# Swapping residues in a minibinder for AP-3 complex subunit delta

The target is AP-3 complex subunit delta, from Ecdysozoa.

Target sequence: MLGYDISWAGFNIIEVMSSSRFTCKRIGYLAASQCFHPDSELLMLTTNMIRKDLNSQNQYDAGVALSGLSCFISPDLSRDLANDIMTLMSSTKPYLRMKAVLMMYKVFLRYPEALKPAFPKLKEN

Starting binder: EEDALELFLIAIAEAIEVVEKENIDDIDEDTDGYDDETIDFLKEEFERDKRELREVAEEVKKILN

The predicted pose of the binder on its target:
Amino acid sequence: MLGYDISWAGFNIIEVMSSSRFTCKRIGYLAASQCFHPDSELLMLTTNMIRKDLNSQNQYDAGVALSGLSCFISPDLSRDLANDIMTLMSSTKPYLRMKAVLMMYKVFLRYPEALKPAFPKLKEN
Amino acid sequence: EEDALELFLIAIAEAIEVVEKENIDDIDEDTDGYDDETIDFLKEEFERDKRELREVAEEVKKILN
Repeated sequence: MLGYDISWAGFNIIEVMSSSRFTCKRIGYLAASQCFHPDSELLMLTTNMIRKDLNSQNQYDAGVALSGLSCFISPDLSRDLANDIMTLMSSTKPYLRMKAVLMMYKVFLRYPEALKPAFPKLKEN
Repeated sequence: EEDALELFLIAIAEAIEVVEKENIDDIDEDTDGYDDETIDFLKEEFERDKRELREVAEEVKKILN
């Protein structure tokens, strides 16, 4: 059984998550979900990359990011990404809307305080 | 506040209704260039997500009651 703190591989995982190829990106997010602890400092470095994927023109890259988030979501990621996820709830793509709704519900259950910065946008909608 | 959290939950419930009413059988958009294994994965994931969405819909109804 491998150790739970695999920080020596963490930067390689982040590099794979940034791949432009869908199957590589999927493997990267899967590895992150298995290797990164929610409190991991390496996971916090991924926020901007995850946001870029969530806003991708390719709905399946955005979908991989949403699925990965559901596995390693943290209070910091929730707070930082709540608005991006909320925007995806209004996406024209049913695939993304469904994943975004599921993700927002998980954030609501686990880290409802992280939704506070998103309250002004919700009121507008 | 609690009113804002209720608004989030109502928004989630409304989004679920929209997704369920669309009743999308399968994904077939933007799959050009992906191999059959990847497309099969995406379709299986979509079906699993639809089942999860129904479960969430039931949970949300209980909370709002």

All structures and binding outcomes here are computed predictions, and none has been measured.

## Round 1: D26S

Problem: The binder's D26 sits in a loop, with no lasting target contact. Does D26S reduce affinity?

Solution: No, predicted affinity seems steady. Serine also stays clear of the target, and the swap is not kept.

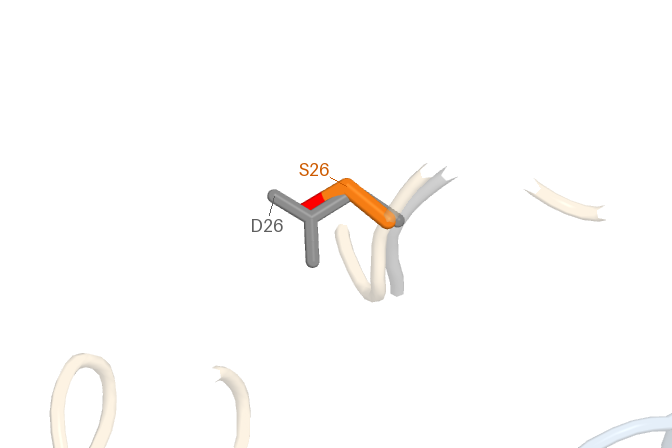
D26S, with the old side chain gray and the new one orange; target residues, blue in close-ups, are too distant to appear here. Each close-up shows one of several predicted models, with close polar atoms joined by dashes; only those that persist from model to model count as bonds in the text.

## Round 2: V18L

Problem: V18, in the binder's first helix, has no consistent target partner. Is V18L likely to harm binding?

Solution: No, it is predicted to be neutral. Leucine finds no partner either, so valine stays.

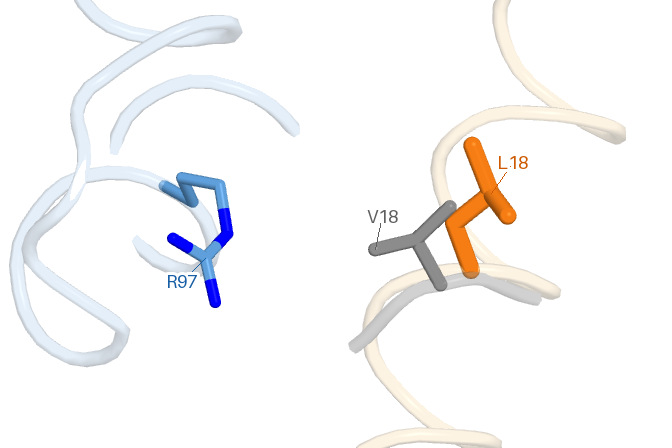
V18L near the target's R97.

## Round 3: I12A

Problem: I12, in the first helix, rests against the target's M104 and Y105. Is the I12A variant a poorer binder than the best design so far?

Solution: Yes, it is modelled as poorer. Alanine only grazes the target's V101, and the binder's L9 loses its packing. The smaller side chain probably leaves a hydrophobic gap, so isoleucine stays.

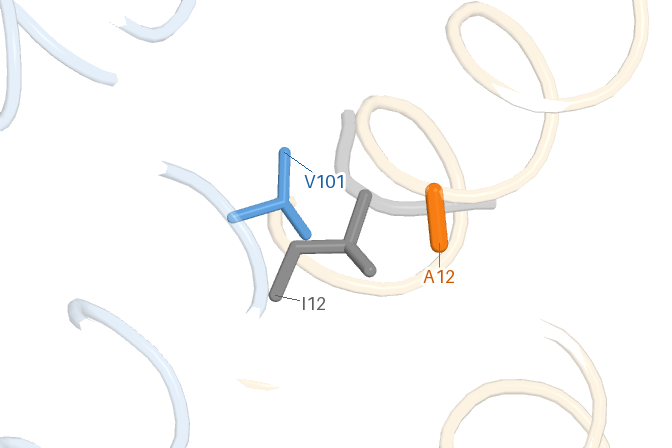
I12A beside the target's V101, with the old binder laid onto the new pose.

## Round 4: Y34T

Problem: The binder's loop residue Y34 lies against the target's F22 and Y60 and hydrogen-bonds to N58. What would you anticipate from Y34T?

Solution: A large predicted decline. Threonine holds none of these contacts, and the binder's E29 loses its backbone hydrogen bond to the target's Y60. Tyrosine, which seems to anchor the loop, is retained.

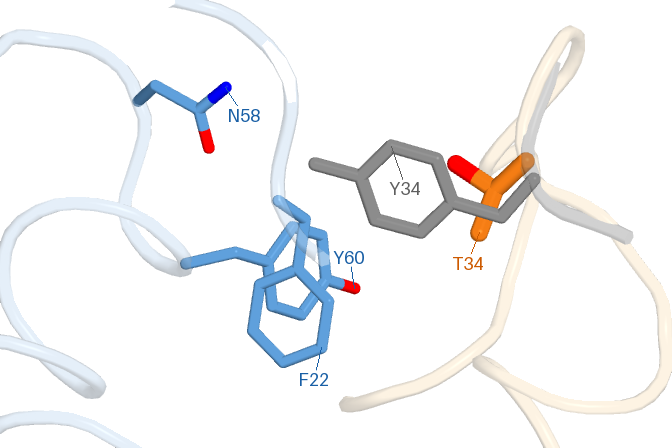
Y34T with the target's F22, N58 and Y60.

## Round 5: E22Q

Problem: E22, in the first helix, forms a salt bridge with the target's R97. Does E22Q reduce affinity?

Solution: No, computed affinity seems steady. Glutamine hydrogen-bonds to R97, suggesting that a neutral polar partner suffices. The swap is not kept.

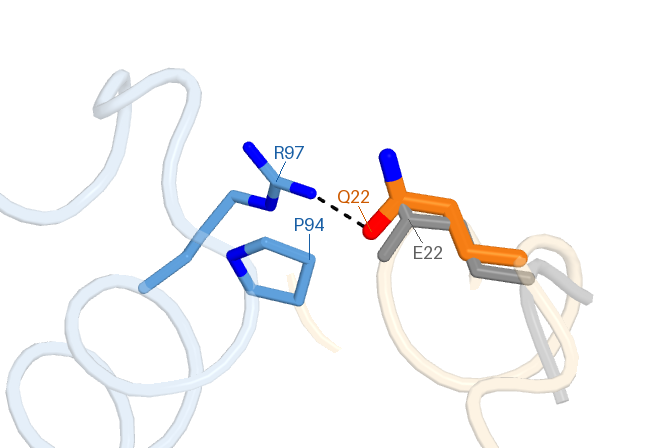
E22Q with the target's P94 and R97.

## Round 6: D49P

Problem: D49, in the binder's second helix, touches the target's M98 and L102 and forms a salt bridge with K99. Is D49P likely to be harmful?

Solution: Yes, it is predicted to weaken binding. Proline keeps only the M98 contact and, lacking a backbone amide hydrogen, may distort the helix. Aspartate stays.

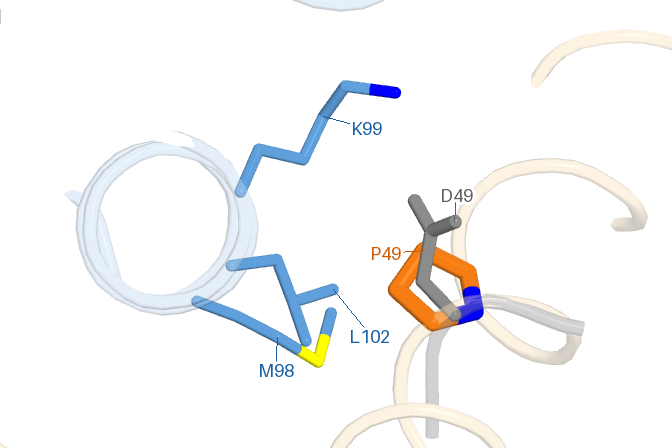
D49P with the target's M98, K99 and L102.

## Round 7: V60L

Problem: V60, in the second helix, leans on the target's Y105. Is the V60L variant a poorer binder?

Solution: No, it is modelled as equivalent. Leucine meets the same ring, so either aliphatic side chain appears adequate. Valine stays.

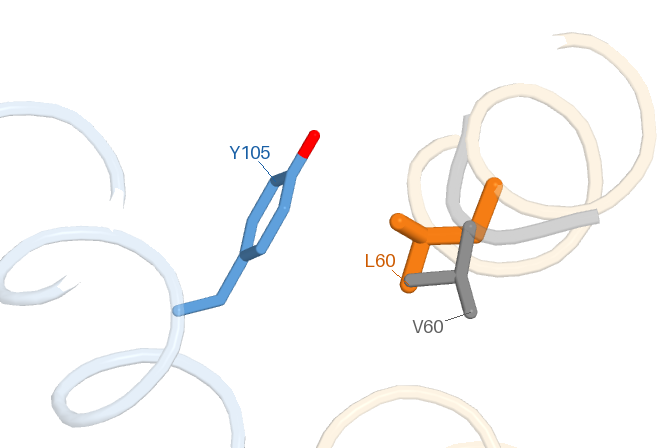
V60L beside the target's Y105.

## Round 8: L42Y

Problem: L42, in the second helix, sits against the target's Y60. What would you expect from L42Y?

Solution: A large drop in predicted binding. Tyrosine reaches the target's F22, Y60 and Y95 and hydrogen-bonds to Y60's backbone. However, the binder's E29 loses its bond to Y60, and its Y34 leaves F22. The bulky ring may displace the loop, and the swap is dropped.

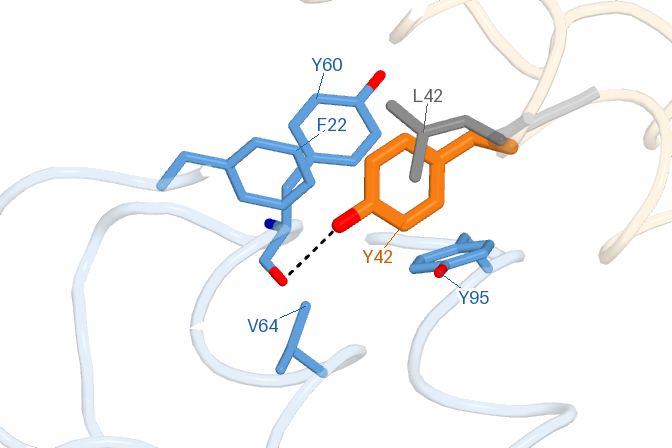
L42Y among the target's F22, Y60, V64 and Y95.

## Round 9: K50Y

Problem: K50, in the second helix, lies along the target's M98. Does K50Y reduce affinity?

Solution: No, predicted affinity holds. Tyrosine also touches M98, its ring perhaps standing in for lysine's carbon chain. Lysine stays.

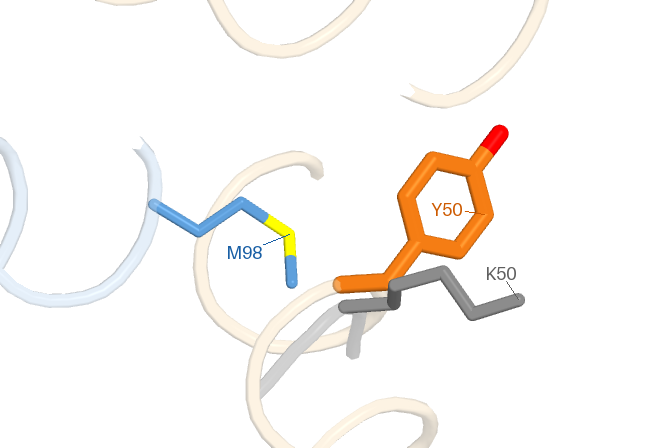
K50Y beside the target's M98.

## Round 10: A11Y

Problem: A11, in the first helix, just brushes the target's M89 and L122. Is A11Y likely to harm binding?

Solution: No, it is predicted to help. Tyrosine settles against the target's M86, M89 and L122, probably covering a hydrophobic patch that alanine can hardly reach. This becomes the best design so far.

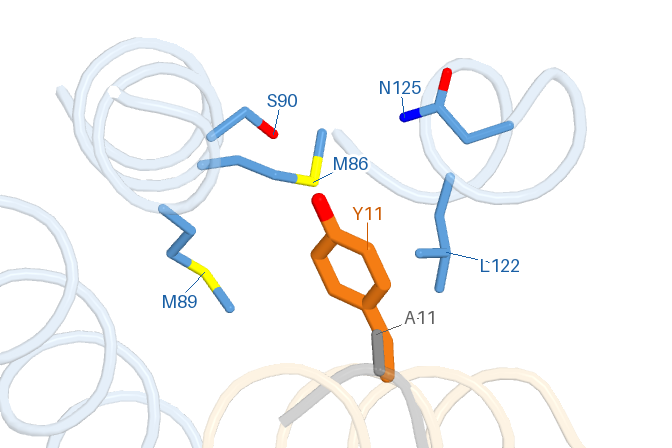
A11Y with the target's M86, M89, S90, L122 and N125.

## Round 11: D49F

Problem: The binder's D49 still touches the target's M98 and L102 and pairs with K99. Is the D49F variant a poorer binder than the best design so far?

Solution: Yes, it is computed to be poorer. Phenylalanine touches all three but forms no salt bridge. A bulky nonpolar ring probably suits the charged lysine badly, so aspartate stays.

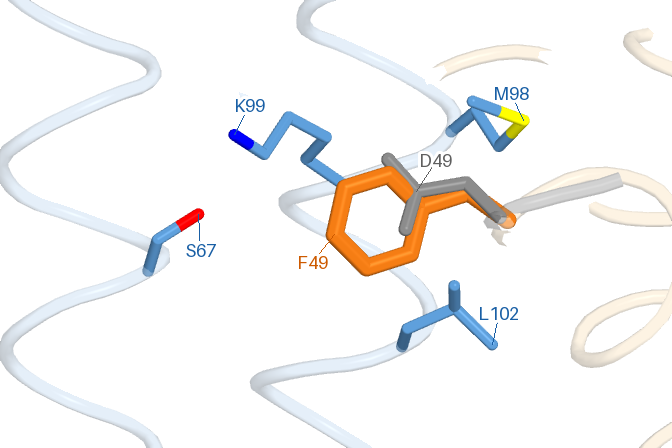
D49F with the target's S67, M98, K99 and L102.

## Round 12: L42T

Problem: The binder's L42 now contacts the target's F22 and Y60. What would you anticipate from L42T?

Solution: A steep predicted decline. Threonine touches the target's Y60 and Y95 but not F22, and the binder's E29 and T31 lose their hold on Y60. With both larger and smaller replacements faring badly, leucine's shape seems to support the loop. It stays.

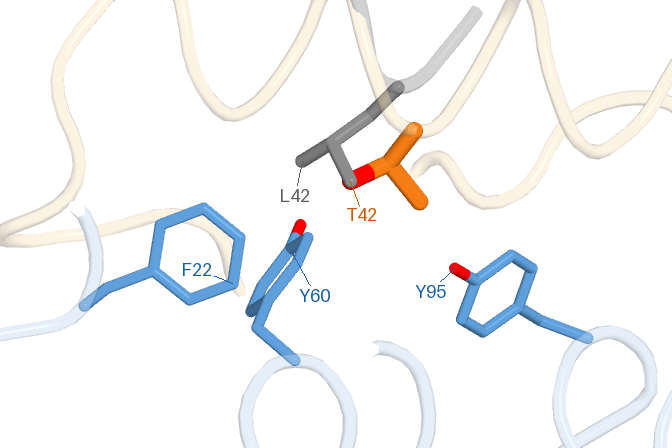
L42T with the target's F22, Y60 and Y95.

## Round 13: L7A

Problem: L7, in the first helix, only skims the target's L122. Does L7A reduce affinity?

Solution: No, modelled affinity seems steady. Alanine makes the same glancing contact, so there is apparently little to lose. Leucine stays.

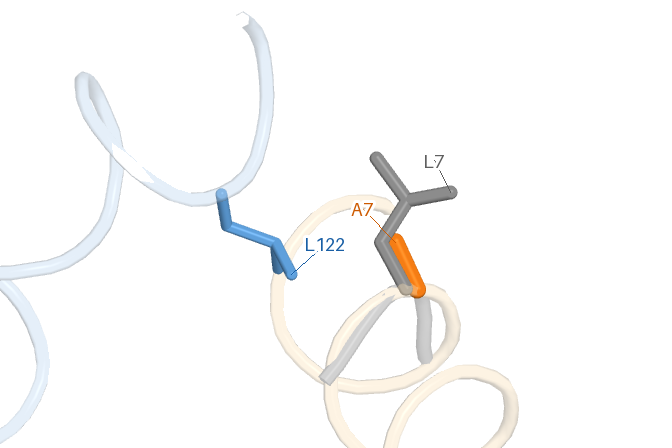
L7A near the target's L122.

## Round 14: I12A

Problem: With Y11 in place, the binder's I12 rests on the target's M104. Is I12A likely to be harmful in this setting?

Solution: Yes, the predicted harm is large. Alanine again scarcely reaches the target's V101, and contacts shift at the binder's L5, F8 and Y11. Isoleucine probably helps seat the first helix, and it is retained.

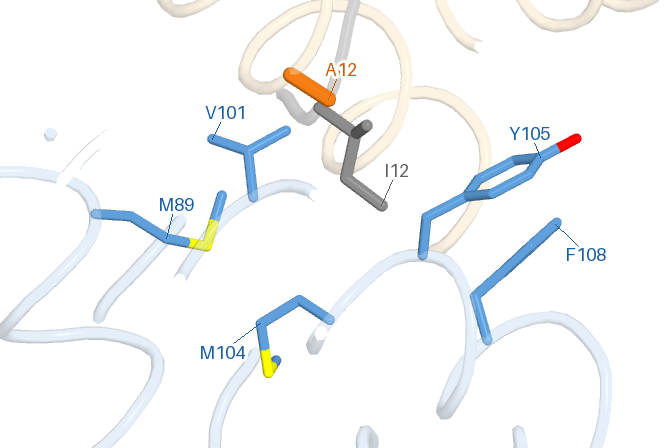
I12A with the target's M89, V101, M104, Y105 and F108.

## Round 15: I24T

Problem: The binder's loop residue I24 touches the target's P94. Is the I24T variant a poorer binder?

Solution: No, it is predicted to be equivalent. Threonine preserves the contact, so a smaller branched side chain seems sufficient. The swap is not kept.

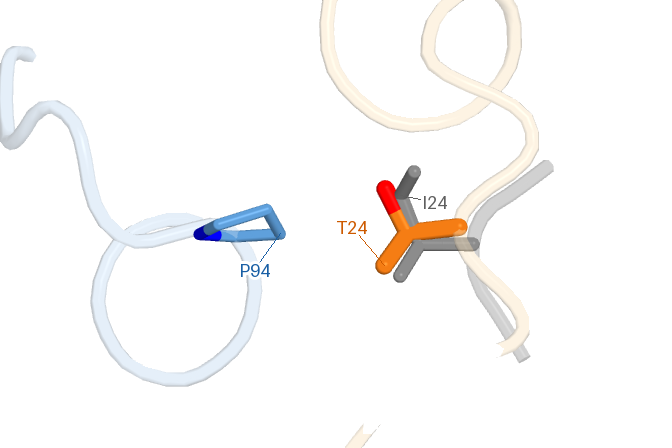
I24T beside the target's P94.

## Round 16: D49N

Problem: The binder's D49 meets the target's M98 and L102 and bridges to K99. What would you expect from D49N?

Solution: Essentially no predicted change. Asparagine keeps the packing without the salt bridge. This suggests that proline and phenylalanine suffer from their shape or lack of polarity more than from the lost charge. Aspartate stays.

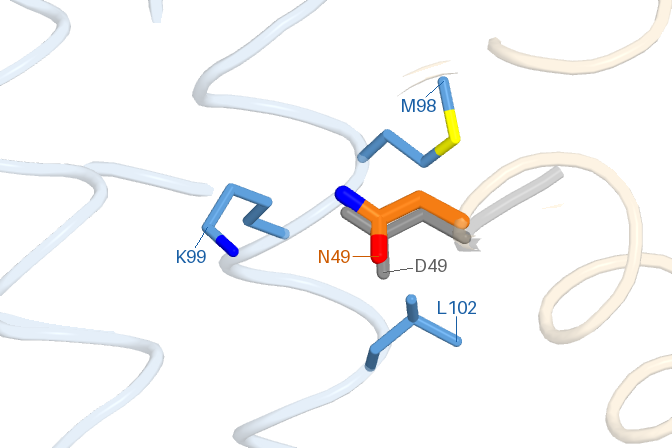
D49N with the target's M98, K99 and L102.

## Round 17: A4I

Problem: A4, early in the first helix, touches the target's F119. Does A4I reduce affinity?

Solution: No, predicted affinity increases. Isoleucine keeps that contact, and the binder's L7 joins it on F119, probably burying more of the ring. A4I joins A11Y in the best design so far.

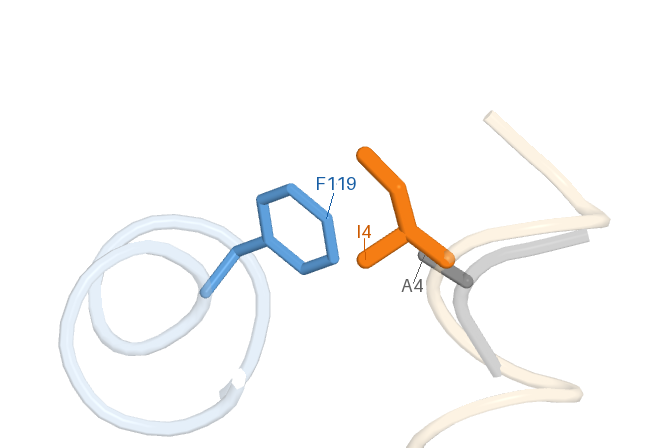
A4I beside the target's F119.

## Round 18: L5A

Problem: L5, in the first helix, lies against the target's P112 and K116. Is L5A likely to be harmful?

Solution: Yes, weaker binding is predicted. Alanine touches the target's F108 instead, and the binder's F8 and I12 lose some packing. Leucine's reach may steady this end of the helix, and it stays.

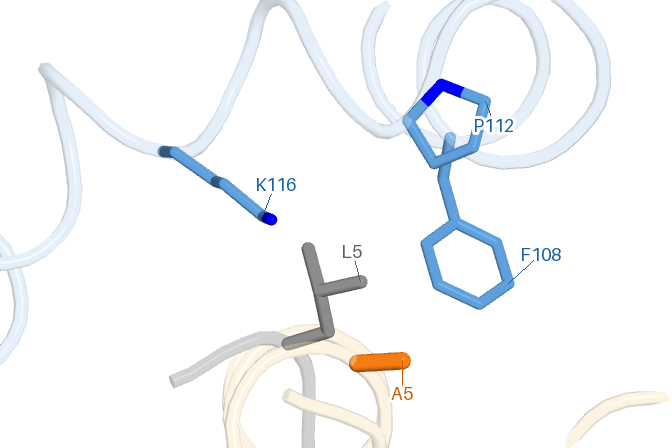
L5A with the target's F108, P112 and K116.

## Round 19: E1M

Problem: E1, at the binder's N-terminus, makes only faint contact with the target's K116. Is the E1M variant a poorer binder than the best design so far?

Solution: No, it is modelled as better, and the swap is kept. Methionine rests on the target's F108, while the binder's E2 gains a salt bridge with K116, despite nearing the target's like-charged E113. Both the nonpolar contact and the bridge may contribute.

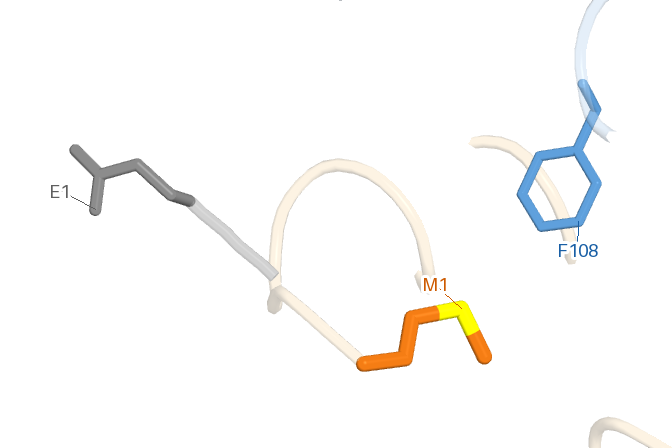
E1M beside the target's F108, with the old binder laid onto the new pose.

## The resulting design

The overall best design carries E1M, A4I and A11Y. It is predicted to bind far better than the start, with a confidently modelled interface.

Final binder: MEDILELFLIYIAEAIEVVEKENIDDIDEDTDGYDDETIDFLKEEFERDKRELREVAEEVKKILN

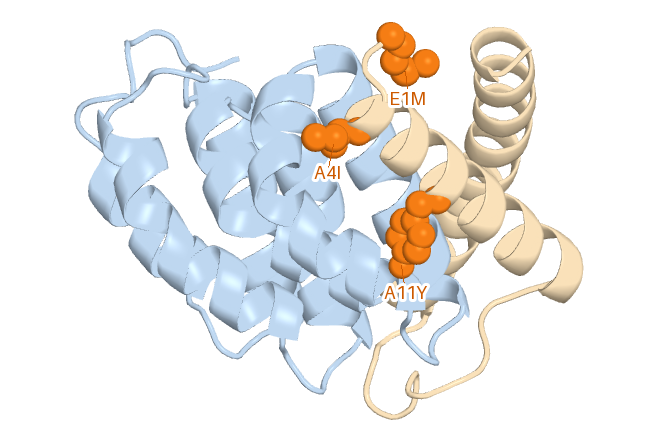
The final complex, with the target pale blue, the binder pale orange and the side chains changed by E1M, A4I and A11Y as orange spheres.

## What this target wants from a binder

The predictions favor substantial hydrophobic side chains on and just before the binder's first helix. M1 meets the target's F108, I4 its F119, L5 its P112, Y11 its M86, M89 and L122, and I12 its M104 and Y105. Avoid trimming binder positions 5 or 12 to alanine.

Around the target's F22 and Y60, the models favor the binder's aromatic Y34 and medium-sized, aliphatic L42. Threonine at either position, or tyrosine at 42, is very costly, and each disrupts the loop's backbone hydrogen bond to Y60.

Beside the target's K99, the predictions favor a small polar residue at binder position 49, aspartate or asparagine, over proline or phenylalanine. Binder positions 7, 18, 22, 24, 26, 50 and 60 tolerate the swaps tried, with no predicted gain.